Scientist: The target is a cold-shock protein from unclassified Caldilineaceae.

Target sequence: MGCGFLLPAAKRERGLVKWYSPSRKYGFISRSSGPDLFAHRSRFDGVGRLRTGDLVDFVIEETEKGAAAVDVRLLSRLLKDGSRDYLSEG

Starting nanobody, numbered sequentially: QVQLQESGGGLEQPGGSLRLSCATSGVIYELALEGWYRQAPGKQRELVATFYDDGSTEYADFVEGRFTISRDNAKNTVYLQMNGLRPEDTAVYYCHAIELDLGVLTSRDYWGQGTQVTVSS

Predicted starting complex, target first:
């Protein structure tokens, strides 16, 4: 390993949020390769919820039930935040 | 297996209205969301509206307040009320649902057959 950091940081991957349920506090993230990943709000970093089409990065954690995305961070958002845009016209 | 049956499409004039319906049956686990997508010729399928299991809704920007998604729980039917129709709304509209199985951390997508909406120019 190179000078400075003897152990590499956990590899982060990118994906698009396929869907997220605010009431259930979890959703799934799609990737360019591999199966969709379960993501629970308790493992989000810096964001309280996700929206369909969000670009995120994360670390993959293997669990007893399967792989999940953890340390999920929002990189960019496709959908406009909030419904207020429609109210500003009227 | 979850089955989605769409209806309500048709031909309208600009400024007109249509109500799309999507009846859902065969749910074994739980639905996380239901929604509407559309696909115009030569374009990719795009999200129009989502109805979440907590009753909240989201819309694509191009909707601009003209469409409303709603659900009748007694009929297991989701609606898309489309007002102020424009020629660019011409597309096949697809009902979409996601069923969850948390025992194995999976979800399954289901799609209707599509219903054509045509707005004359």
């Amino acid at each position: 390993m190179g000078c400075g950091f003897l152990l590499p940081a956990a590899k982060r991957e990118r994906g698009l949020v396929k869907w997220y349920s605010p009431s259930r506090k979890y959703g799934f993230i799609s990737r360019s390769s591999g199966p969709d990943l379960f993501a629970h709000r308790s493992r989000f970093d810096g964001v309280g919820r996700l929206r369909t089409g969000d670009l995120v990065d994360f670390v993959i954690e293997e669990t007893e039930k399967g792989a999940a995305a953890v340390d999920v961070r929002l990189l960019s958002r496709l959908l406009k935040d909030g419904s207020r845009d429609y109210l500003s016209e009227g | 297996q979850v089955q989605l049956q769409e209806s309500g499409g048709g031909l309208e004039q600009p400024g007109g209205s249509l109500r799309l319906s999507c009846a859902t049956s065969g749910v074994i686990y739980e639905l996380a969301l239901e929604g509407w997508y559309r696909q115009a010729p030569g374009k990719q399928r795009e999200l129009v509206a989502t109805f979440y299991d907590d009753g909240s809704t989201e819309y694509a920007d191009f909707v601009e307040g003209r469409f409303t998604i709603s659900r009748d729980n007694a009929k297991n039917t989701v609606y898309l009320q489309m007002n102020g129709l424009r020629p660019e709304d011409t597309a096949v509209y697809y009902c979409h649902a996601i069923e969850l199985d948390l025992g194995v951390l999976t979800s399954r997508d289901y799609w209707g057959q599509g219903t054509q909406v045509t707005v004359s120019s």

All structures and binding outcomes here are computed, not measured.

The first round makes binder replacements L31->G and D109->Y. L31 has no steady contact, while D109 forms a salt bridge with target K18. Is affinity expected to increase?

Colleague: No, little change is expected, so the starting design stays. Y109 lies against target K18 and W19, perhaps offsetting the loss of the salt bridge and of binder S107's hydrogen bond to W19.

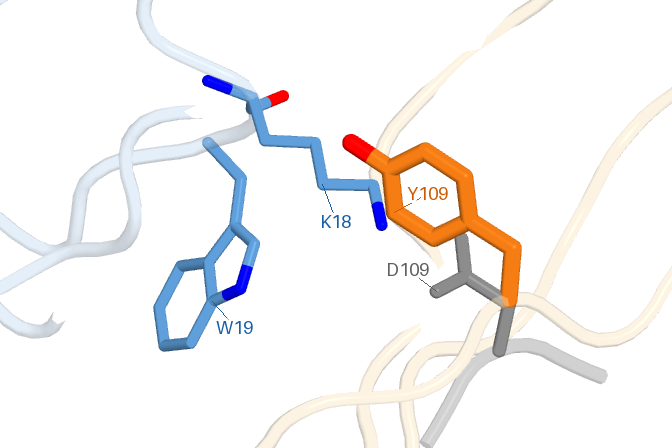
D109->Y beside target K18 and W19, with the old side chain gray, the new orange and target residues blue. Only one of the repeated predictions is pictured each time, with dashes for its possible hydrogen bonds; the text follows the consensus of the predictions, so the two can differ.

Scientist: Next come V104->G and L105->D in CDR3. V104 grazes target K65, and L105 rests against F38 and K65. What happens to the bound state?

Colleague: It is predicted to be greatly destabilised, with no reliable pose. A carboxylate probably suits the target's F38 ring poorly, though glycine may also loosen the loop.

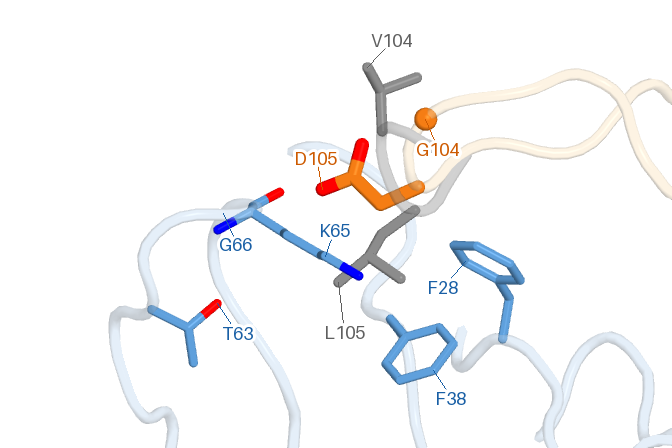
L105->D and V104->G near target F38 and K65.

Scientist: E30 pairs with target R24, and D54 brushes P22 and S23. Would E30->A with D54->I be a gain or a loss?

Colleague: Neither, by prediction. I54 meets target S23 and R24, but the salt bridge goes, and in the shifted pose binder D53 loses its hydrogen bonds to S21 and S23. New packing may compensate. We keep neither replacement.

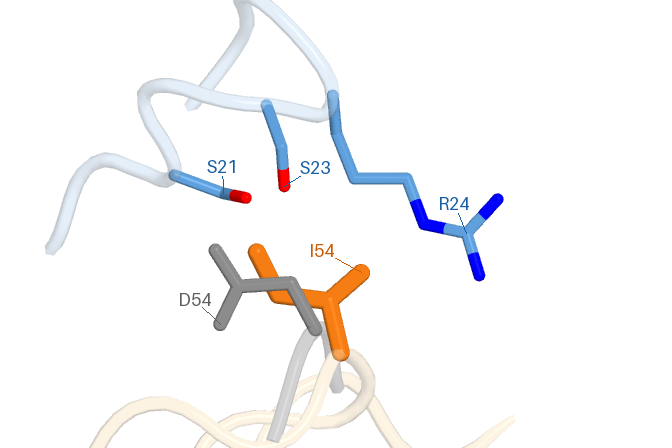
D54->I near target S23 and R24, with the old binder overlaid on the new pose.

Scientist: Consider L102->P and S107->N. L102 contacts target Y26, while S107 hydrogen-bonds to W19 and touches F28. Is the effect positive, negative or null?

Colleague: Positive in the prediction, making this the best design so far. N107 hydrogen-bonds to target K18, W19 and D36, plausibly because its amide reaches further and both donates and accepts. P102 only grazes R24, but binder L105 now meets Y26, so either replacement could contribute.

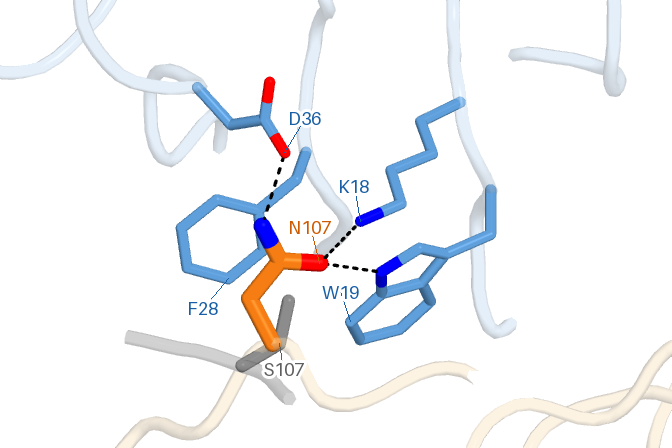
S107->N among target K18, W19, F28 and D36.

Scientist: On that design, Y59 makes a backbone hydrogen bond with target K80, and I98 sits against W19. Do Y59->N and I98->W impair binding?

Colleague: Yes, predicted binding is severely impaired. W98 touches target K18 and W19, but the pose moves and contacts with L79, K80 and G82 are lost. Tryptophan may be too bulky, although N59 could equally be responsible.

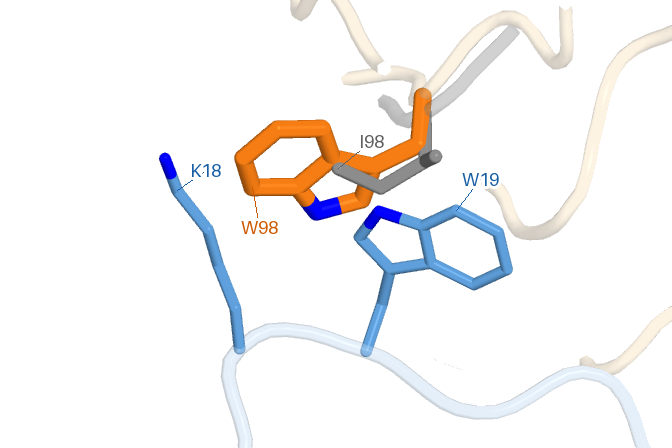
I98->W beside target K18 and W19.

Scientist: In CDR2, S56 hydrogen-bonds to target R49, and E58 forms a salt bridge with R51. Should S56->N with E58->G raise affinity?

Colleague: No real change is expected, so neither is kept. Both interactions fade, while binder Y52 gains a hydrogen bond to target T52. These arginine contacts appear dispensable.

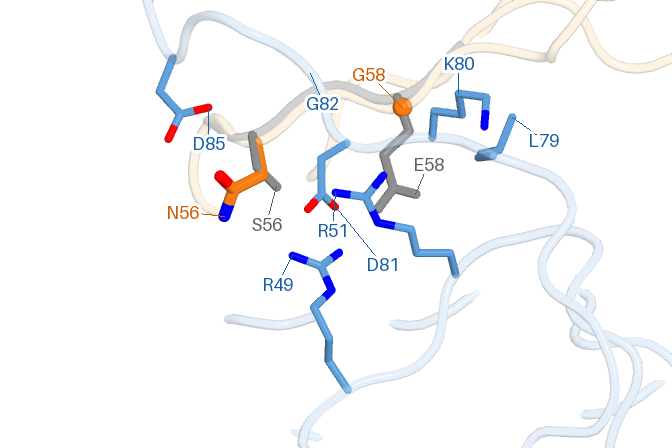
E58->G and S56->N near target R49 and R51.

Scientist: How do Y59->F and D109->Q affect the bound state? Y59 contacts target K80 and G82, and D109 pairs with K18.

Colleague: The modelled complex is destabilised. F59 makes no lasting contact, neutral Q109 hardly reaches target K18, and binder N107 loses its bond to that lysine. Unlike tyrosine earlier, glutamine offers little packing in exchange for the charge, though F59 may share the blame.

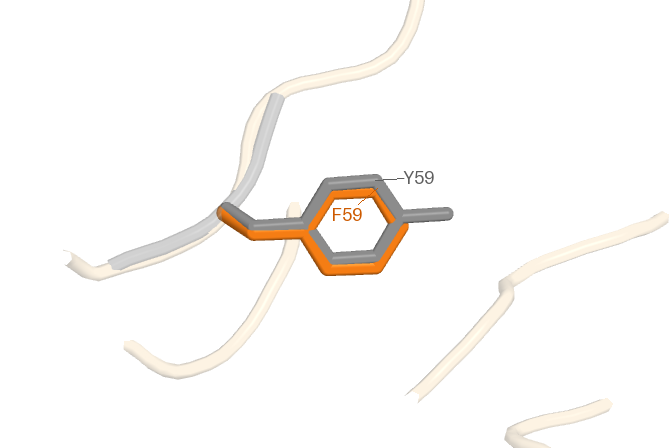
Y59->F, with the old binder overlaid on the new pose.

Scientist: Would S56->T with N107->Y be a gain or a loss? S56 bonds to target R49, and N107 to K18, W19 and D36.

Colleague: Neither is predicted, so we keep the previous residues. T56 lets go of target R49. Y107 still hydrogen-bonds to D36 and lies against K18, W19 and F28, apparently trading polar bonds for ring contact.

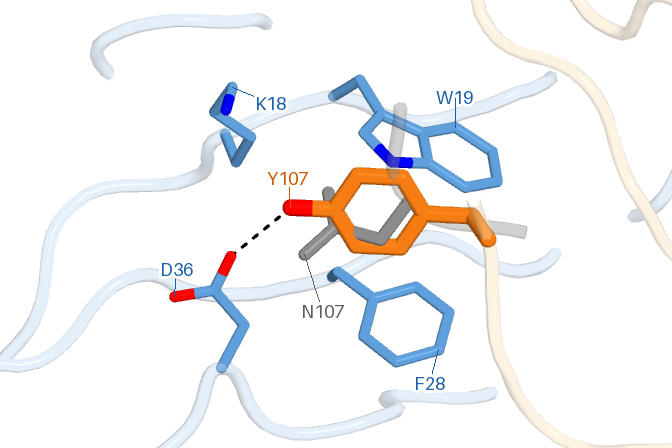
N107->Y among target K18, W19, F28 and D36.

Scientist: Now take S56->R, again at the partner of target R49, and V104->I, where valine has no steady contact. Positive, negative or null?

Colleague: Positive, as modelled, and this becomes the best design so far. Despite the like charge of target R49 nearby, R56 reaches the Y20 backbone and rests on P22. I104 only brushes K65. The pose shifts, adding hydrogen bonds from binder D54 to target S23 and between the backbones of binder L105 and target K65. That reseating may explain the gain.

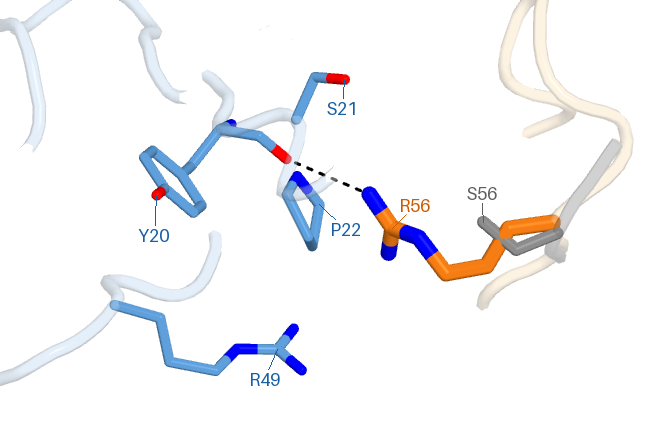
S56->R near target Y20, P22 and R49, with the old binder overlaid on the new pose.

Scientist: G103 skims target K65, and N107 retains its bonds to K18, W19 and D36. Do G103->S and N107->L impair binding?

Colleague: Yes, drastically in the prediction, which finds no dependable pose. Leucine's side chain cannot make those hydrogen bonds, and the loop may also need glycine's flexibility.

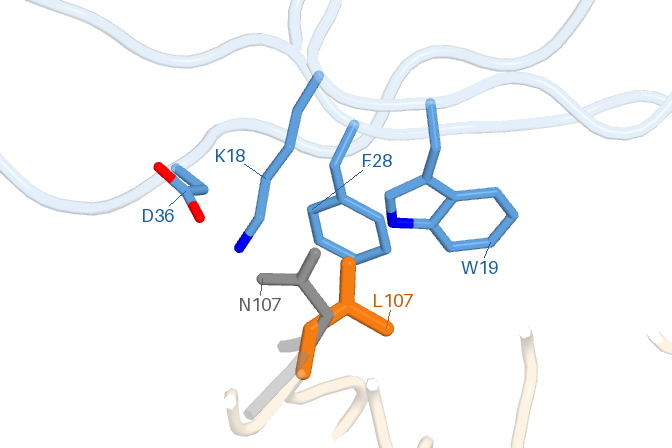
N107->L near target K18, W19 and D36, overlaid on the earlier pose.

Scientist: L100 touches target W19, R24 and Y26. Is L100->K, with N107->S in that same polar network, expected to increase affinity?

Colleague: No, a large decrease is expected. S107 keeps only the bond to target W19. K100 bonds to S21 but brings positive charge beside R24, and binder D53 loses its salt bridge there as the pose shifts. Both replacements probably cost something.

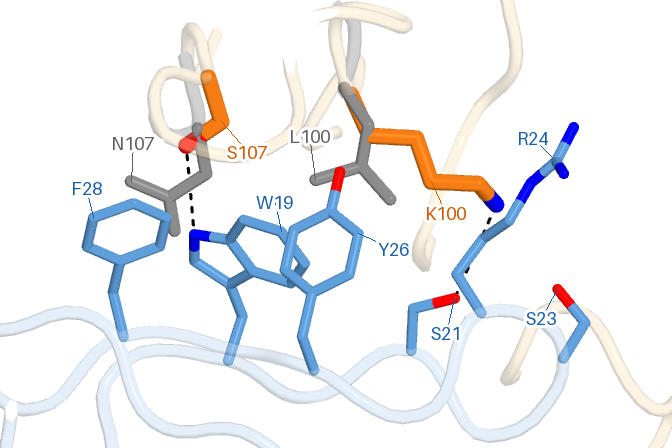
L100->K and N107->S near target W19, S21 and R24, with the old binder overlaid on the new pose.

Scientist: Y52 lightly touches target W19, Y20 and T52, while N107 links K18, W19 and D36. What do Y52->F and N107->H do to the bound state?

Colleague: Its predicted stability is about the same, so neither is adopted. H107 preserves hydrogen bonds to target W19 and D36, seemingly a fair substitute for the amide. F52 settles against Y20 and S21, while binder R56 loses its Y20 bond.

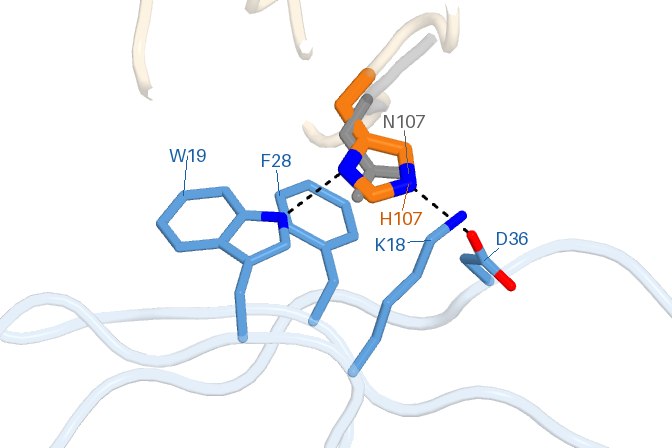
N107->H among target K18, W19, F28 and D36.

Scientist: L105 contacts target F38 and K65, and N107 sits by F28 with its bonds intact. Would L105->T with N107->Q be a gain or a loss?

Colleague: A heavy predicted loss, without a trustworthy pose. Threonine may cover the target's F38 poorly, and glutamine's extra length may misplace the amide. Their effects cannot be separated.

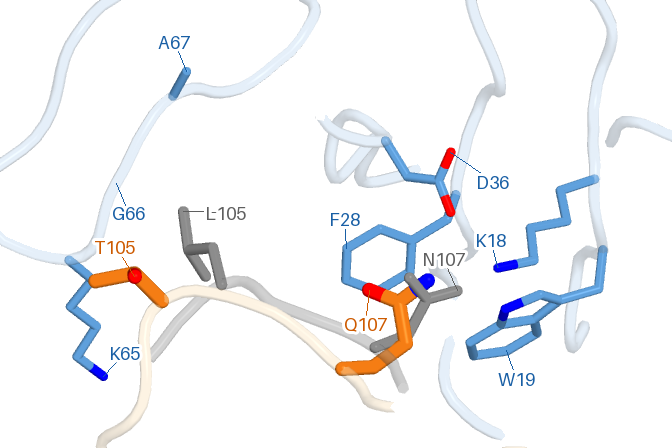
L105->T and N107->Q near target W19, D36 and K65, overlaid on the earlier pose.

Scientist: L33 and I98 both lean on target W19. Is the effect of L33->F with I98->Y positive, negative or null?

Colleague: Strongly negative in the model. F33 stays on target W19, but Y98 leaves it for K18, F28 and D36. Binder D54 and R56 lose their hold on S23 and P22. Larger rings may crowd this patch.

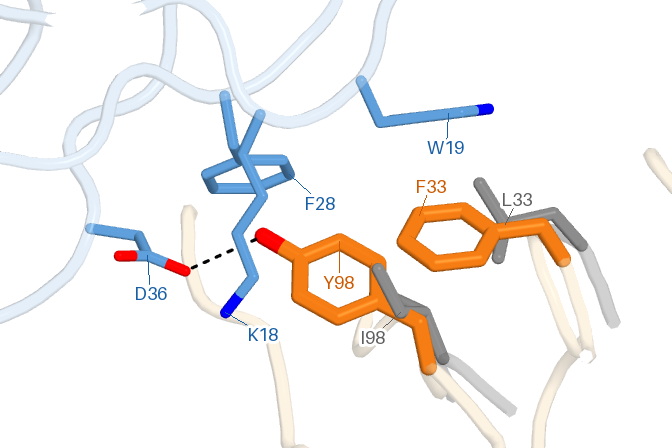
I98->Y and L33->F near target K18, W19, F28 and D36.

Scientist: Does L33->F impair binding when paired with L100->T? Both leucines contact target W19, and L100 also reaches R24 and Y26.

Colleague: Yes, a severe impairment is predicted. F33 adds contact with target T52, and T100 hydrogen-bonds to Y26, but the binder shifts, breaking D53's link to target R24 and D54's to S23. F33 is common to two large losses, making it suspect, though it never appears alone.

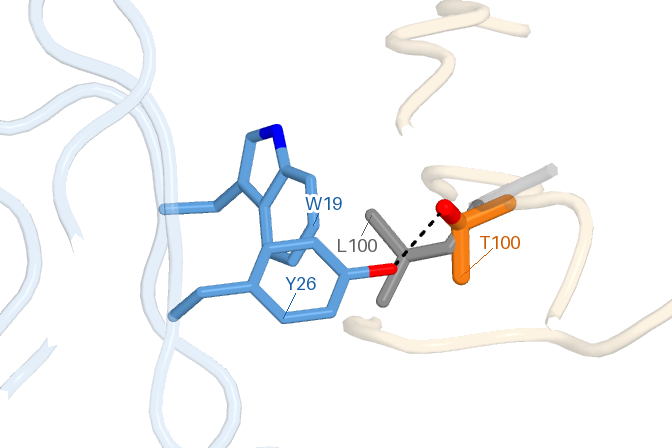
L100->T beside target W19 and Y26, with the old binder overlaid on the new pose.

Scientist: E30 pairs with target R24, and L100 spans W19, R24 and Y26. Are E30->D and L100->V expected to increase affinity?

Colleague: Yes, an increase is expected, and both are kept. D30 retains the salt bridge, while V100 contacts only target W19. Binder L105 also loses its backbone bond to K65, so the contacts do not explain the gain.

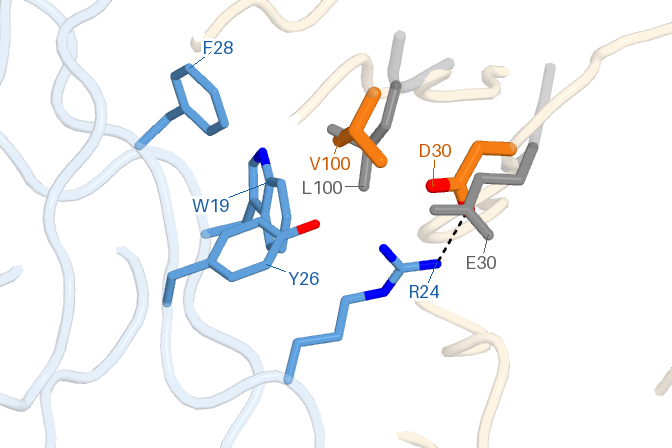
L100->V and E30->D near target W19, R24 and Y26.

Scientist: Which design is best overall?

Colleague: This last one, carrying E30->D, S56->R, L100->V, L102->P, V104->I and S107->N. Its modelled interface is confident, and its predicted binding is far better than at the start.

Final sequence: QVQLQESGGGLEQPGGSLRLSCATSGVIYDLALEGWYRQAPGKQRELVATFYDDGRTEYADFVEGRFTISRDNAKNTVYLQMNGLRPEDTAVYYCHAIEVDPGILTNRDYWGQGTQVTVSS

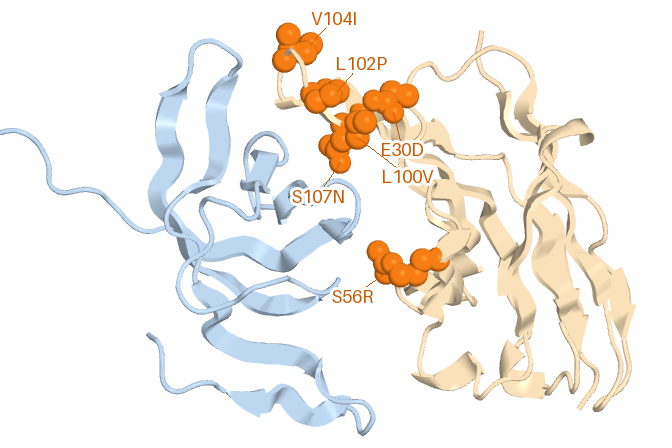
The final complex, with the target pale blue, the binder pale orange and changed side chains as orange spheres.

Scientist: What does this target want from a binder?

Colleague: The predictions favor modest nonpolar side chains around target W19, supplied by binder A32, L33, I98 and V100, and leucine at 105 against target F38. At binder 107 they favor a hydrogen-bonding partner for target D36, with asparagine, histidine and tyrosine performing similarly. Acidic binder residues at 30 and 53 pair with target R24, and one at 109 with K18, while binder D54 and R56 engage target S23 and P22.

They disfavor designs with aromatics at binder 33 or 98, lysine or threonine at 100, small polar residues at 105, leucine or glutamine at 107, or replacements of Y59. Because replacements always came in pairs, each single-position preference remains an inference.